Recognition of a helical Corynebacterium protein by a minibinder

A surface built largely of alanine and other nonpolar residues offers few directional bonds, so a partner must recognize it mostly by shape while accommodating the charges at its edge. A DUF2267 domain-containing protein from Corynebacterium posed this problem to a helical minibinder of 80 residues. All structures and binding effects described here were computed from modelled interfaces, and none was measured.

Target sequence: MSSLNDLLGTPREAVVADLTDLVNRTVDSQSGISGMALKGAVGAAKKMDADIVSKGLNRLLPELASSLDPQWQGFQASGESDFGAYLVAHKDEVVSAIMTVADNASEKINVPALVKAYKAIRGKAANFIEPALPELGAVIAKHMG

Starting binder sequence: SEEKREVAASLFSMMLEFDEEVEEELERRRRRRRRRRAAAGGAAASEEEEEEEEELTDLKGFYLFVRIFLADAARRVLDD

Here is the predicted structure of the unmutated complex.
Amino acid sequence: MSSLNDLLGTPREAVVADLTDLVNRTVDSQSGISGMALKGAVGAAKKMDADIVSKGLNRLLPELASSLDPQWQGFQASGESDFGAYLVAHKDEVVSAIMTVADNASEKINVPALVKAYKAIRGKAANFIEPALPELGAVIAKHMG
Amino acid sequence: SEEKREVAASLFSMMLEFDEEVEEELERRRRRRRRRRAAAGGAAASEEEEEEEEELTDLKGFYLFVRIFLADAARRVLDD
Repeated sequence: MSSLNDLLGTPREAVVADLTDLVNRTVDSQSGISGMALKGAVGAAKKMDADIVSKGLNRLLPELASSLDPQWQGFQASGESDFGAYLVAHKDEVVSAIMTVADNASEKINVPALVKAYKAIRGKAANFIEPALPELGAVIAKHMG
Repeated sequence: SEEKREVAASLFSMMLEFDEEVEEELERRRRRRRRRRAAAGGAAASEEEEEEEEELTDLKGFYLFVRIFLADAARRVLDD
């Protein structure tokens, strides 16, 4: 039985790169006026720091791996072959685990208006996360061996 | 509809507010770093500065995260 903690070893840089690509592709796939707002949101942060997506993901990977490890353990025990499909089948638990990572991150933030905005939109995060679960699972499984 | 537009306007208003506060916090941190380096004769890179950089990455990353979710929430309200 392997653990997602293994992602923090040798594969860490490649995992972060693949997750960064996933975020960028998800943002770039949006179209129309609404898609422009999403691209603008990412663009503003990238002007502050061009590498912020990868740097942020690298900082979060330990907690993300720990939070999702129960799903990886269940997947290995299930005998199923597609971790992305497994995550989708357990989407409520997966979204909850990811949002725990985000909640913990919010506790370190000393900008009250930002934390207030996070709390206001927190309940809508499932809509963004759920479509990404197949690819998230594929990235993880690719690097687990 | 009017309700959908009001929700979108509220999300936009929140974004304008936190954009301003994040920029103010980033500037405050840049001023603090400059003052510390001036006091140290221009010396860079210390354990304190490494810790500050990690905290800065956390702030910028969380800021990006919130902007993405807020923009997605507004998109879904308006595109429905």

Each step altered the incumbent, the best binder so far, and was judged against it.

The first step, I68→L, changed a residue in the binder's second helix that lay against target L38, V42 and F128. In the prediction it seemed binding-neutral, and the starting design remained the incumbent. Leucine kept only the F128 contact, suggesting that this position had some latitude in nonpolar shape.

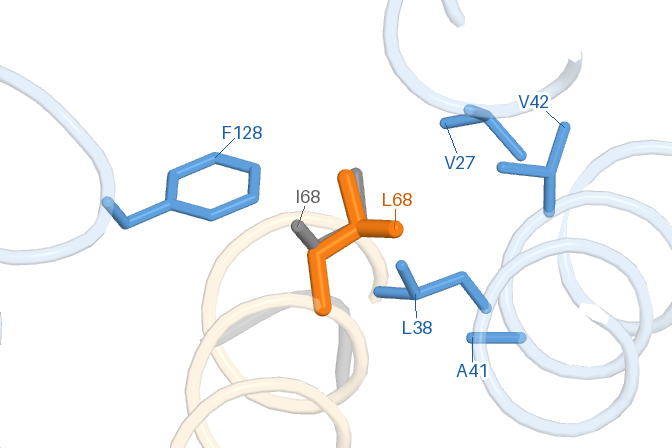
I68→L near target L38, V42 and F128, with the old side chain gray, the new one orange and target residues blue. Each close-up shows one of several predicted models, with close polar atoms joined by dashes; the text counts only contacts that most of the models share.

R29→P replaced a first-helix arginine that hydrogen-bonded to target N110. It was likely a large setback for predicted binding and was dropped. Proline made no lasting contact, although binder L59 gained one with target V111. Besides removing the side-chain bond, proline lacks a backbone NH and may have distorted the helix.

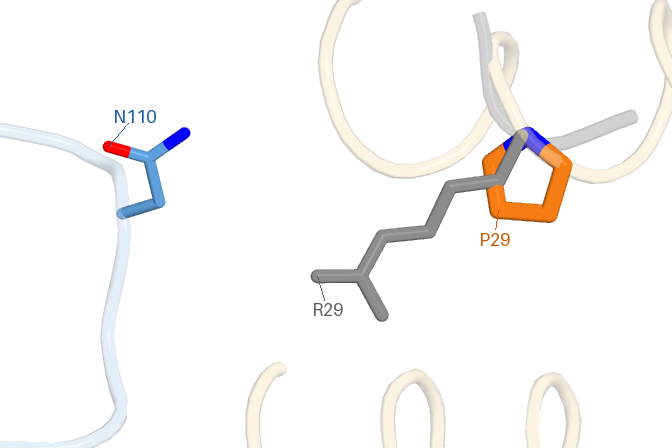
R29→P beside target N110.

R67→Y exchanged a second-helix arginine that rested on target A41 and hydrogen-bonded to its backbone. The variant was predicted to bind far worse and was discarded. No reliable pose emerged, so any explanation is tentative, but a rigid ring may have fitted this shallow surface less well than a long, flexible chain.

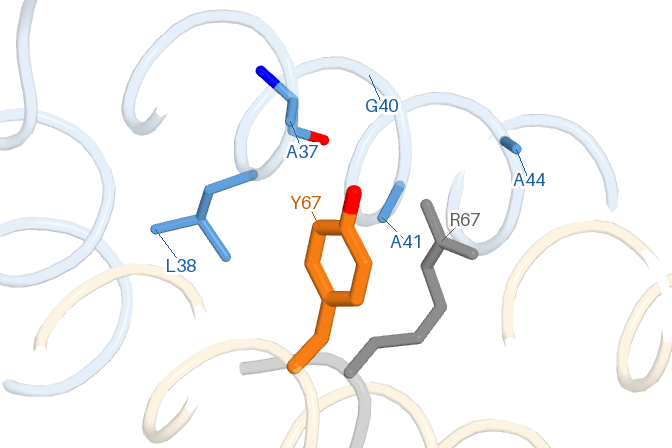
R67→Y near target A37, A41 and A44.

F69→L trimmed a second-helix residue that touched target I121, A125, F128 and I129. Its computed effect on binding was favorable, and the variant became the incumbent. Leucine retained all but I129. The contacts alone did not explain the gain, though a smaller side chain may have let the helix settle more comfortably.

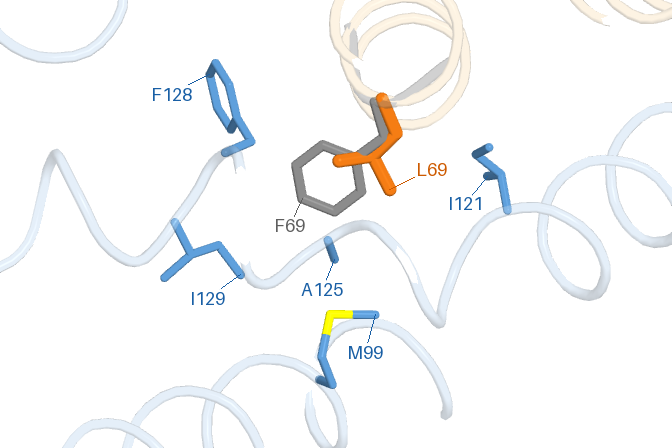
F69→L among target I121, A125, F128 and I129.

The next step paired F18→L, at a first-helix ring covering target A113, L114 and A117, with F65→A, at a second-helix ring against target A102 and Y118. Together they left predicted binding about the same and were not kept. L18 touched only L114, and A65 had no stable partner. Binder I68 reached target V27 and binder R75 reached target Q30 and I33, perhaps compensating, while binder R67 lost its backbone hydrogen bond.

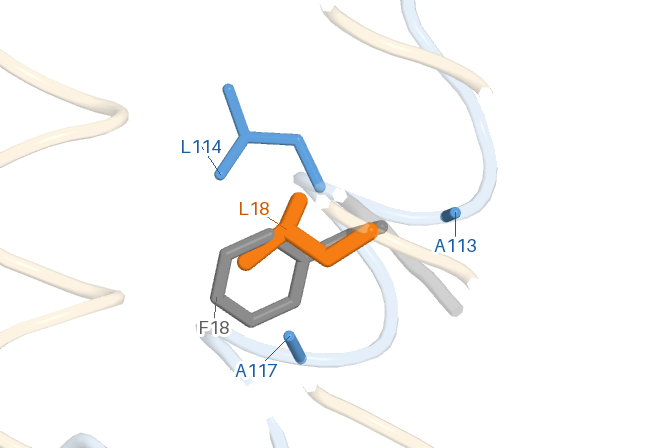
F18→L beside target A113, L114 and A117.

R67→A removed the arginine lying on target A41, while D79→N altered an aspartate hydrogen-bonded to target S34. The pair seemed to hurt modelled binding badly and was rejected. A67 only grazed target L38 and A41, N79 held no contact, and binder E54 lost its salt bridge to target R59. Lost coverage at position 67 was a plausible cause, but the two effects could not be separated.

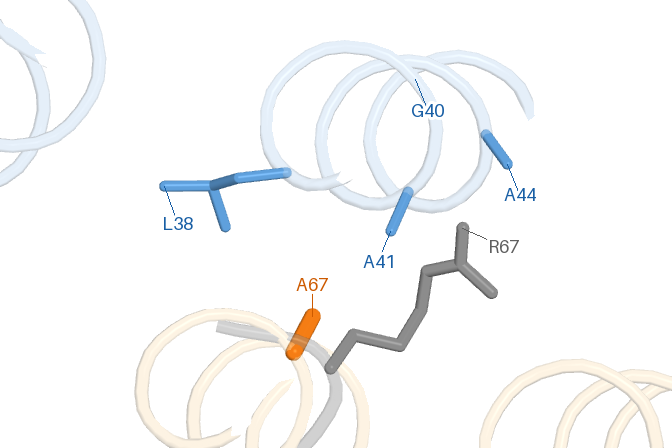
R67→A near target L38, A41 and A44.

E25→D and L26→P changed first-helix neighbors, the glutamate having bonded to target N110 and touched V111, and the leucine having met target M48. This was likely a severe setback, by the computation, and the incumbent stood. Neither new residue engaged the target consistently. Aspartate has less reach than glutamate and proline disrupts helices, so either could have loosened this stretch.

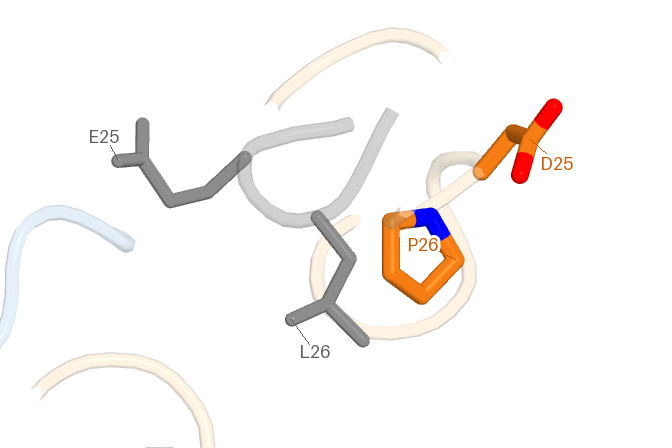
E25→D and L26→P, with the old binder laid onto the new pose and no target residue close enough to be drawn.

F18→W enlarged the ring on target A113, L114 and A117, and D58→N removed the second-helix charge paired with target R59. The variant was expected to bind much more weakly and was set aside. Tryptophan kept the same partners and asparagine still hydrogen-bonded to the arginine, but binder E17 lost target A113. Crowding by the larger ring, loss of the salt bridge, or both could have been responsible.

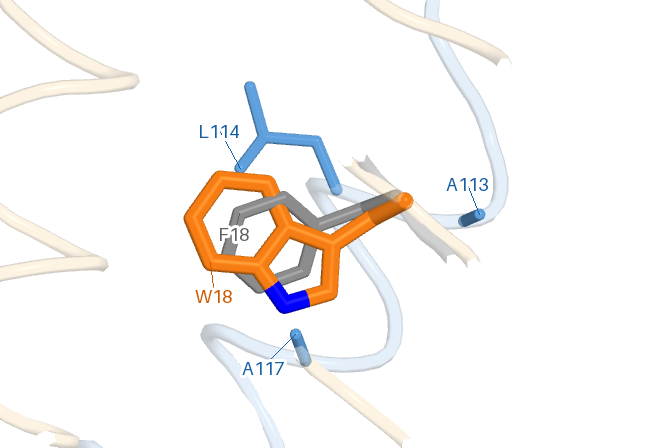
F18→W against target A113, L114 and A117.

T57→I changed a second-helix threonine against target K55 and R59, and I68→V shortened the residue on target L38, V42 and F128. The computed effect was essentially null, and neither was carried forward. I57 kept both partners, presumably because their long side chains offered nonpolar surface. V68 gave up only V42, again suggesting a forgiving position.

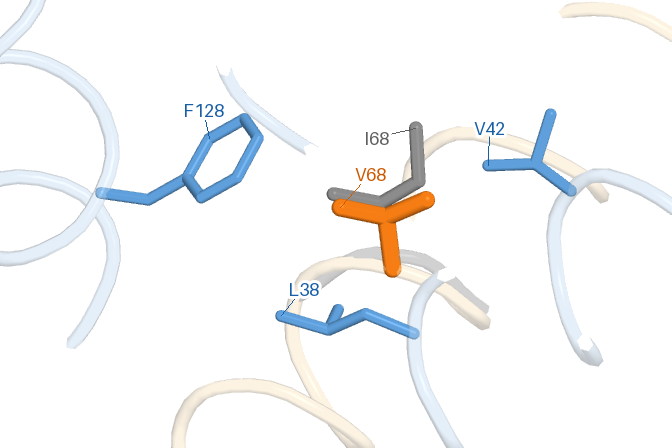
I68→V near target L38, V42 and F128.

L11→V altered a first-helix residue that just brushed target I121, and L59→E altered a second-helix residue resting on target I109. In this binder the pair sharply reduced predicted binding and was abandoned. The complex could not be modelled with confidence. Burying a carboxylate against isoleucine would be costly, although valine, a poorer helix former than leucine, may also have contributed.

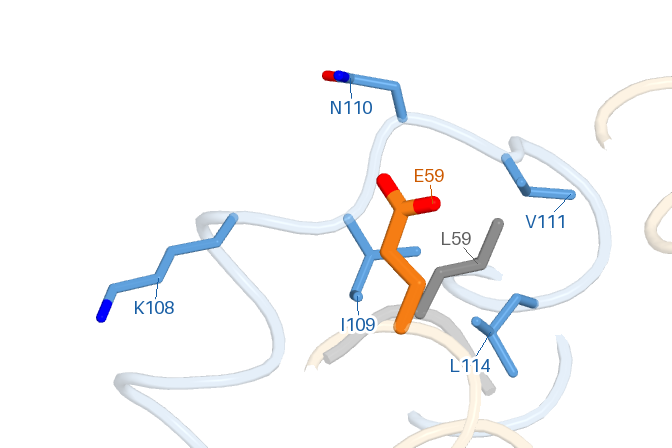
L59→E near target I109, V111 and L114.

E54→W replaced a second-helix glutamate that formed a salt bridge with target R59, while Y63→M replaced a ring on target M48 and L114. The combination seemed to hurt predicted binding and was not adopted. W54 still lay against the arginine, without the charge pairing. M63 kept both partners and added target A45, and binder M15 reached target A41. These additions may not have repaid the lost salt bridge or the lost tyrosine ring.

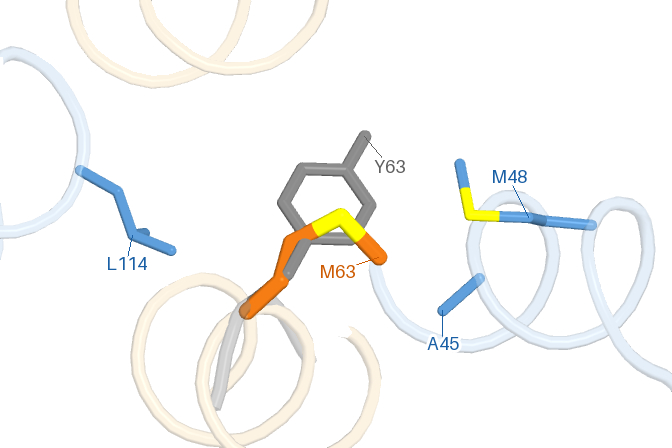
Y63→M among target A45, M48 and L114.

L64→K put a charge in place of a second-helix leucine seated on target V42 and A45. It was likely a major setback for computed binding, and the leucine stayed. No dependable pose was found. The lysine would probably have had to shed water against nonpolar residues that gave nothing in return.

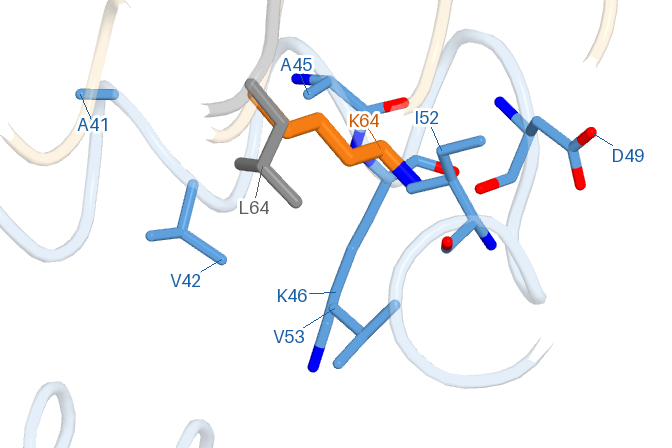
L64→K near target V42, A45 and V53, with the variant laid onto the earlier design's pose.

L11→Y enlarged the residue at the fringe of target I121, and I68→L revisited the position on target L38, V42 and F128. This variant was predicted to bind better and became the incumbent, carrying both substitutions alongside L69. Y11 now packed against I121, and L68 met target A41 and F128. Binder V22, Y63 and A71 gained target M48, A44 and A37, respectively, while binder R67 lost its backbone hydrogen bond. The earlier neutrality of I68→L pointed toward the tyrosine, but that test preceded F69→L, so cooperation remained possible.

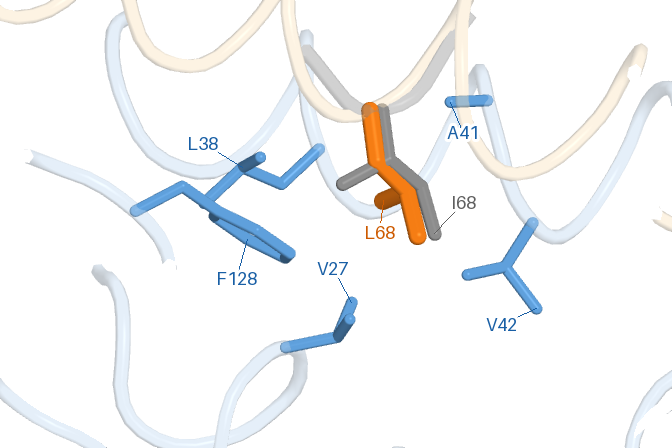
I68→L near target L38, A41, V42 and F128.

F62→H changed a second-helix ring surrounded by target S106, I109, L114 and Y118, and R67→H changed the arginine now spanning target A41 and A44. The computed effect was strongly unfavorable, and the incumbent was retained. Without a trustworthy pose, the cause was uncertain. Histidine made position 62 more polar and again placed a ring at position 67.

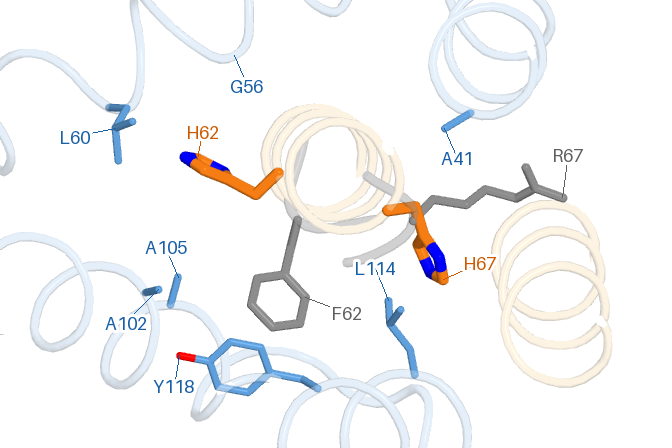
F62→H and R67→H near target A41, L114 and Y118, with the variant laid onto the earlier design's pose.

F12→L and F18→M replaced two first-helix rings, one on target A37 and the other on target A113, L114 and A117. In this binder they did not appreciably alter predicted binding and were left out. L12 had no persistent contact, while M18 kept A113 and L114. Neither position appeared to require an aromatic residue.

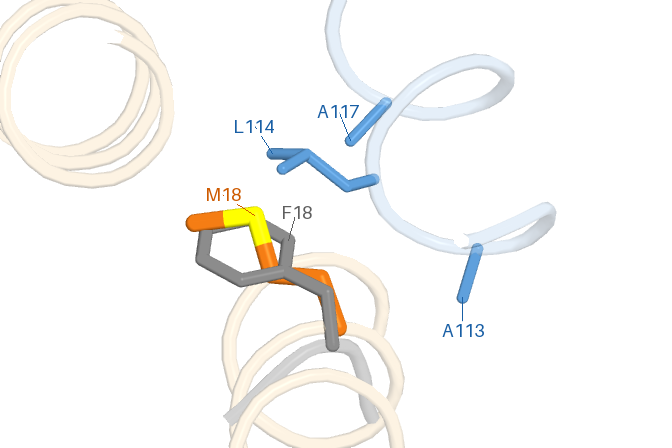
F18→M beside target A113, L114 and A117.

F62→H returned to the ring among target S106, I109, L114 and Y118, now with R75→N, at a second-helix arginine that bonded to target Q30 and touched S34. The pair seemed binding-neutral in the prediction, and the incumbent was unchanged. H62 kept all four partners and hydrogen-bonded to S106, while N75 bonded to the backbone of target S34. These bonds may have offset what was lost. The tolerance of H62 here suggested that R67→H had been the main liability in the earlier pairing.

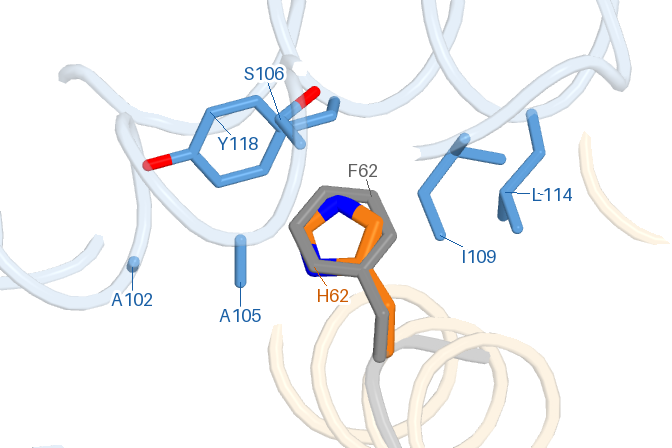
F62→H among target S106, I109, L114 and Y118.

The best design overall carried L11→Y, I68→L and F69→L. It was predicted to bind better than the starting design, with a confidently modelled interface.

Final binder sequence: SEEKREVAASYFSMMLEFDEEVEEELERRRRRRRRRRAAAGGAAASEEEEEEEEELTDLKGFYLFVRLLLADAARRVLDD

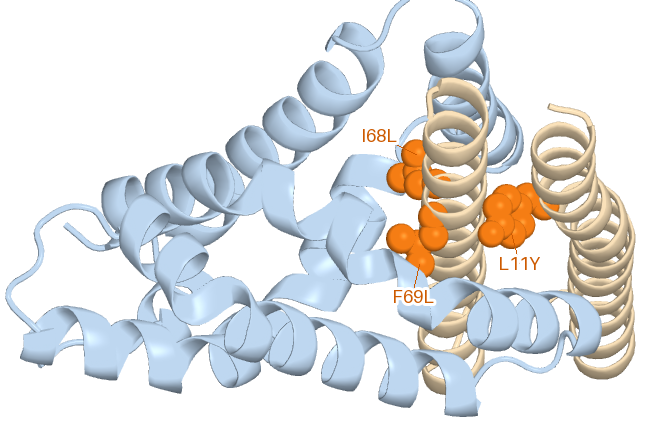
The final complex, with the target pale blue, the binder pale orange and side chains that differ from the start as orange spheres.

The predictions favored a nonpolar face on the binder's second helix, fitted to the target without excess bulk. Leucine suited binder position 64 against target V42 and A45, where lysine fared badly, and surpassed phenylalanine at position 69 against target I121, A125 and F128. Binder position 67 favored arginine across target A41 and A44. Every variant replacing it did far worse, although its backbone hydrogen bond appeared dispensable. Binder position 68 accepted leucine, isoleucine or valine, and tyrosine at position 11, reaching target I121, belonged to a favorable pair. Paired substitutions suggested that binder position 18 accepted phenylalanine, leucine or methionine, and position 62 phenylalanine or histidine.

Around this core, the predictions favored keeping binder E25 and R29 toward target N110, and binder E54 and D58 toward target R59, though only R29 was changed alone. They argued against proline in the first helix and, less certainly, against glutamate at binder position 59 or tryptophan at position 18.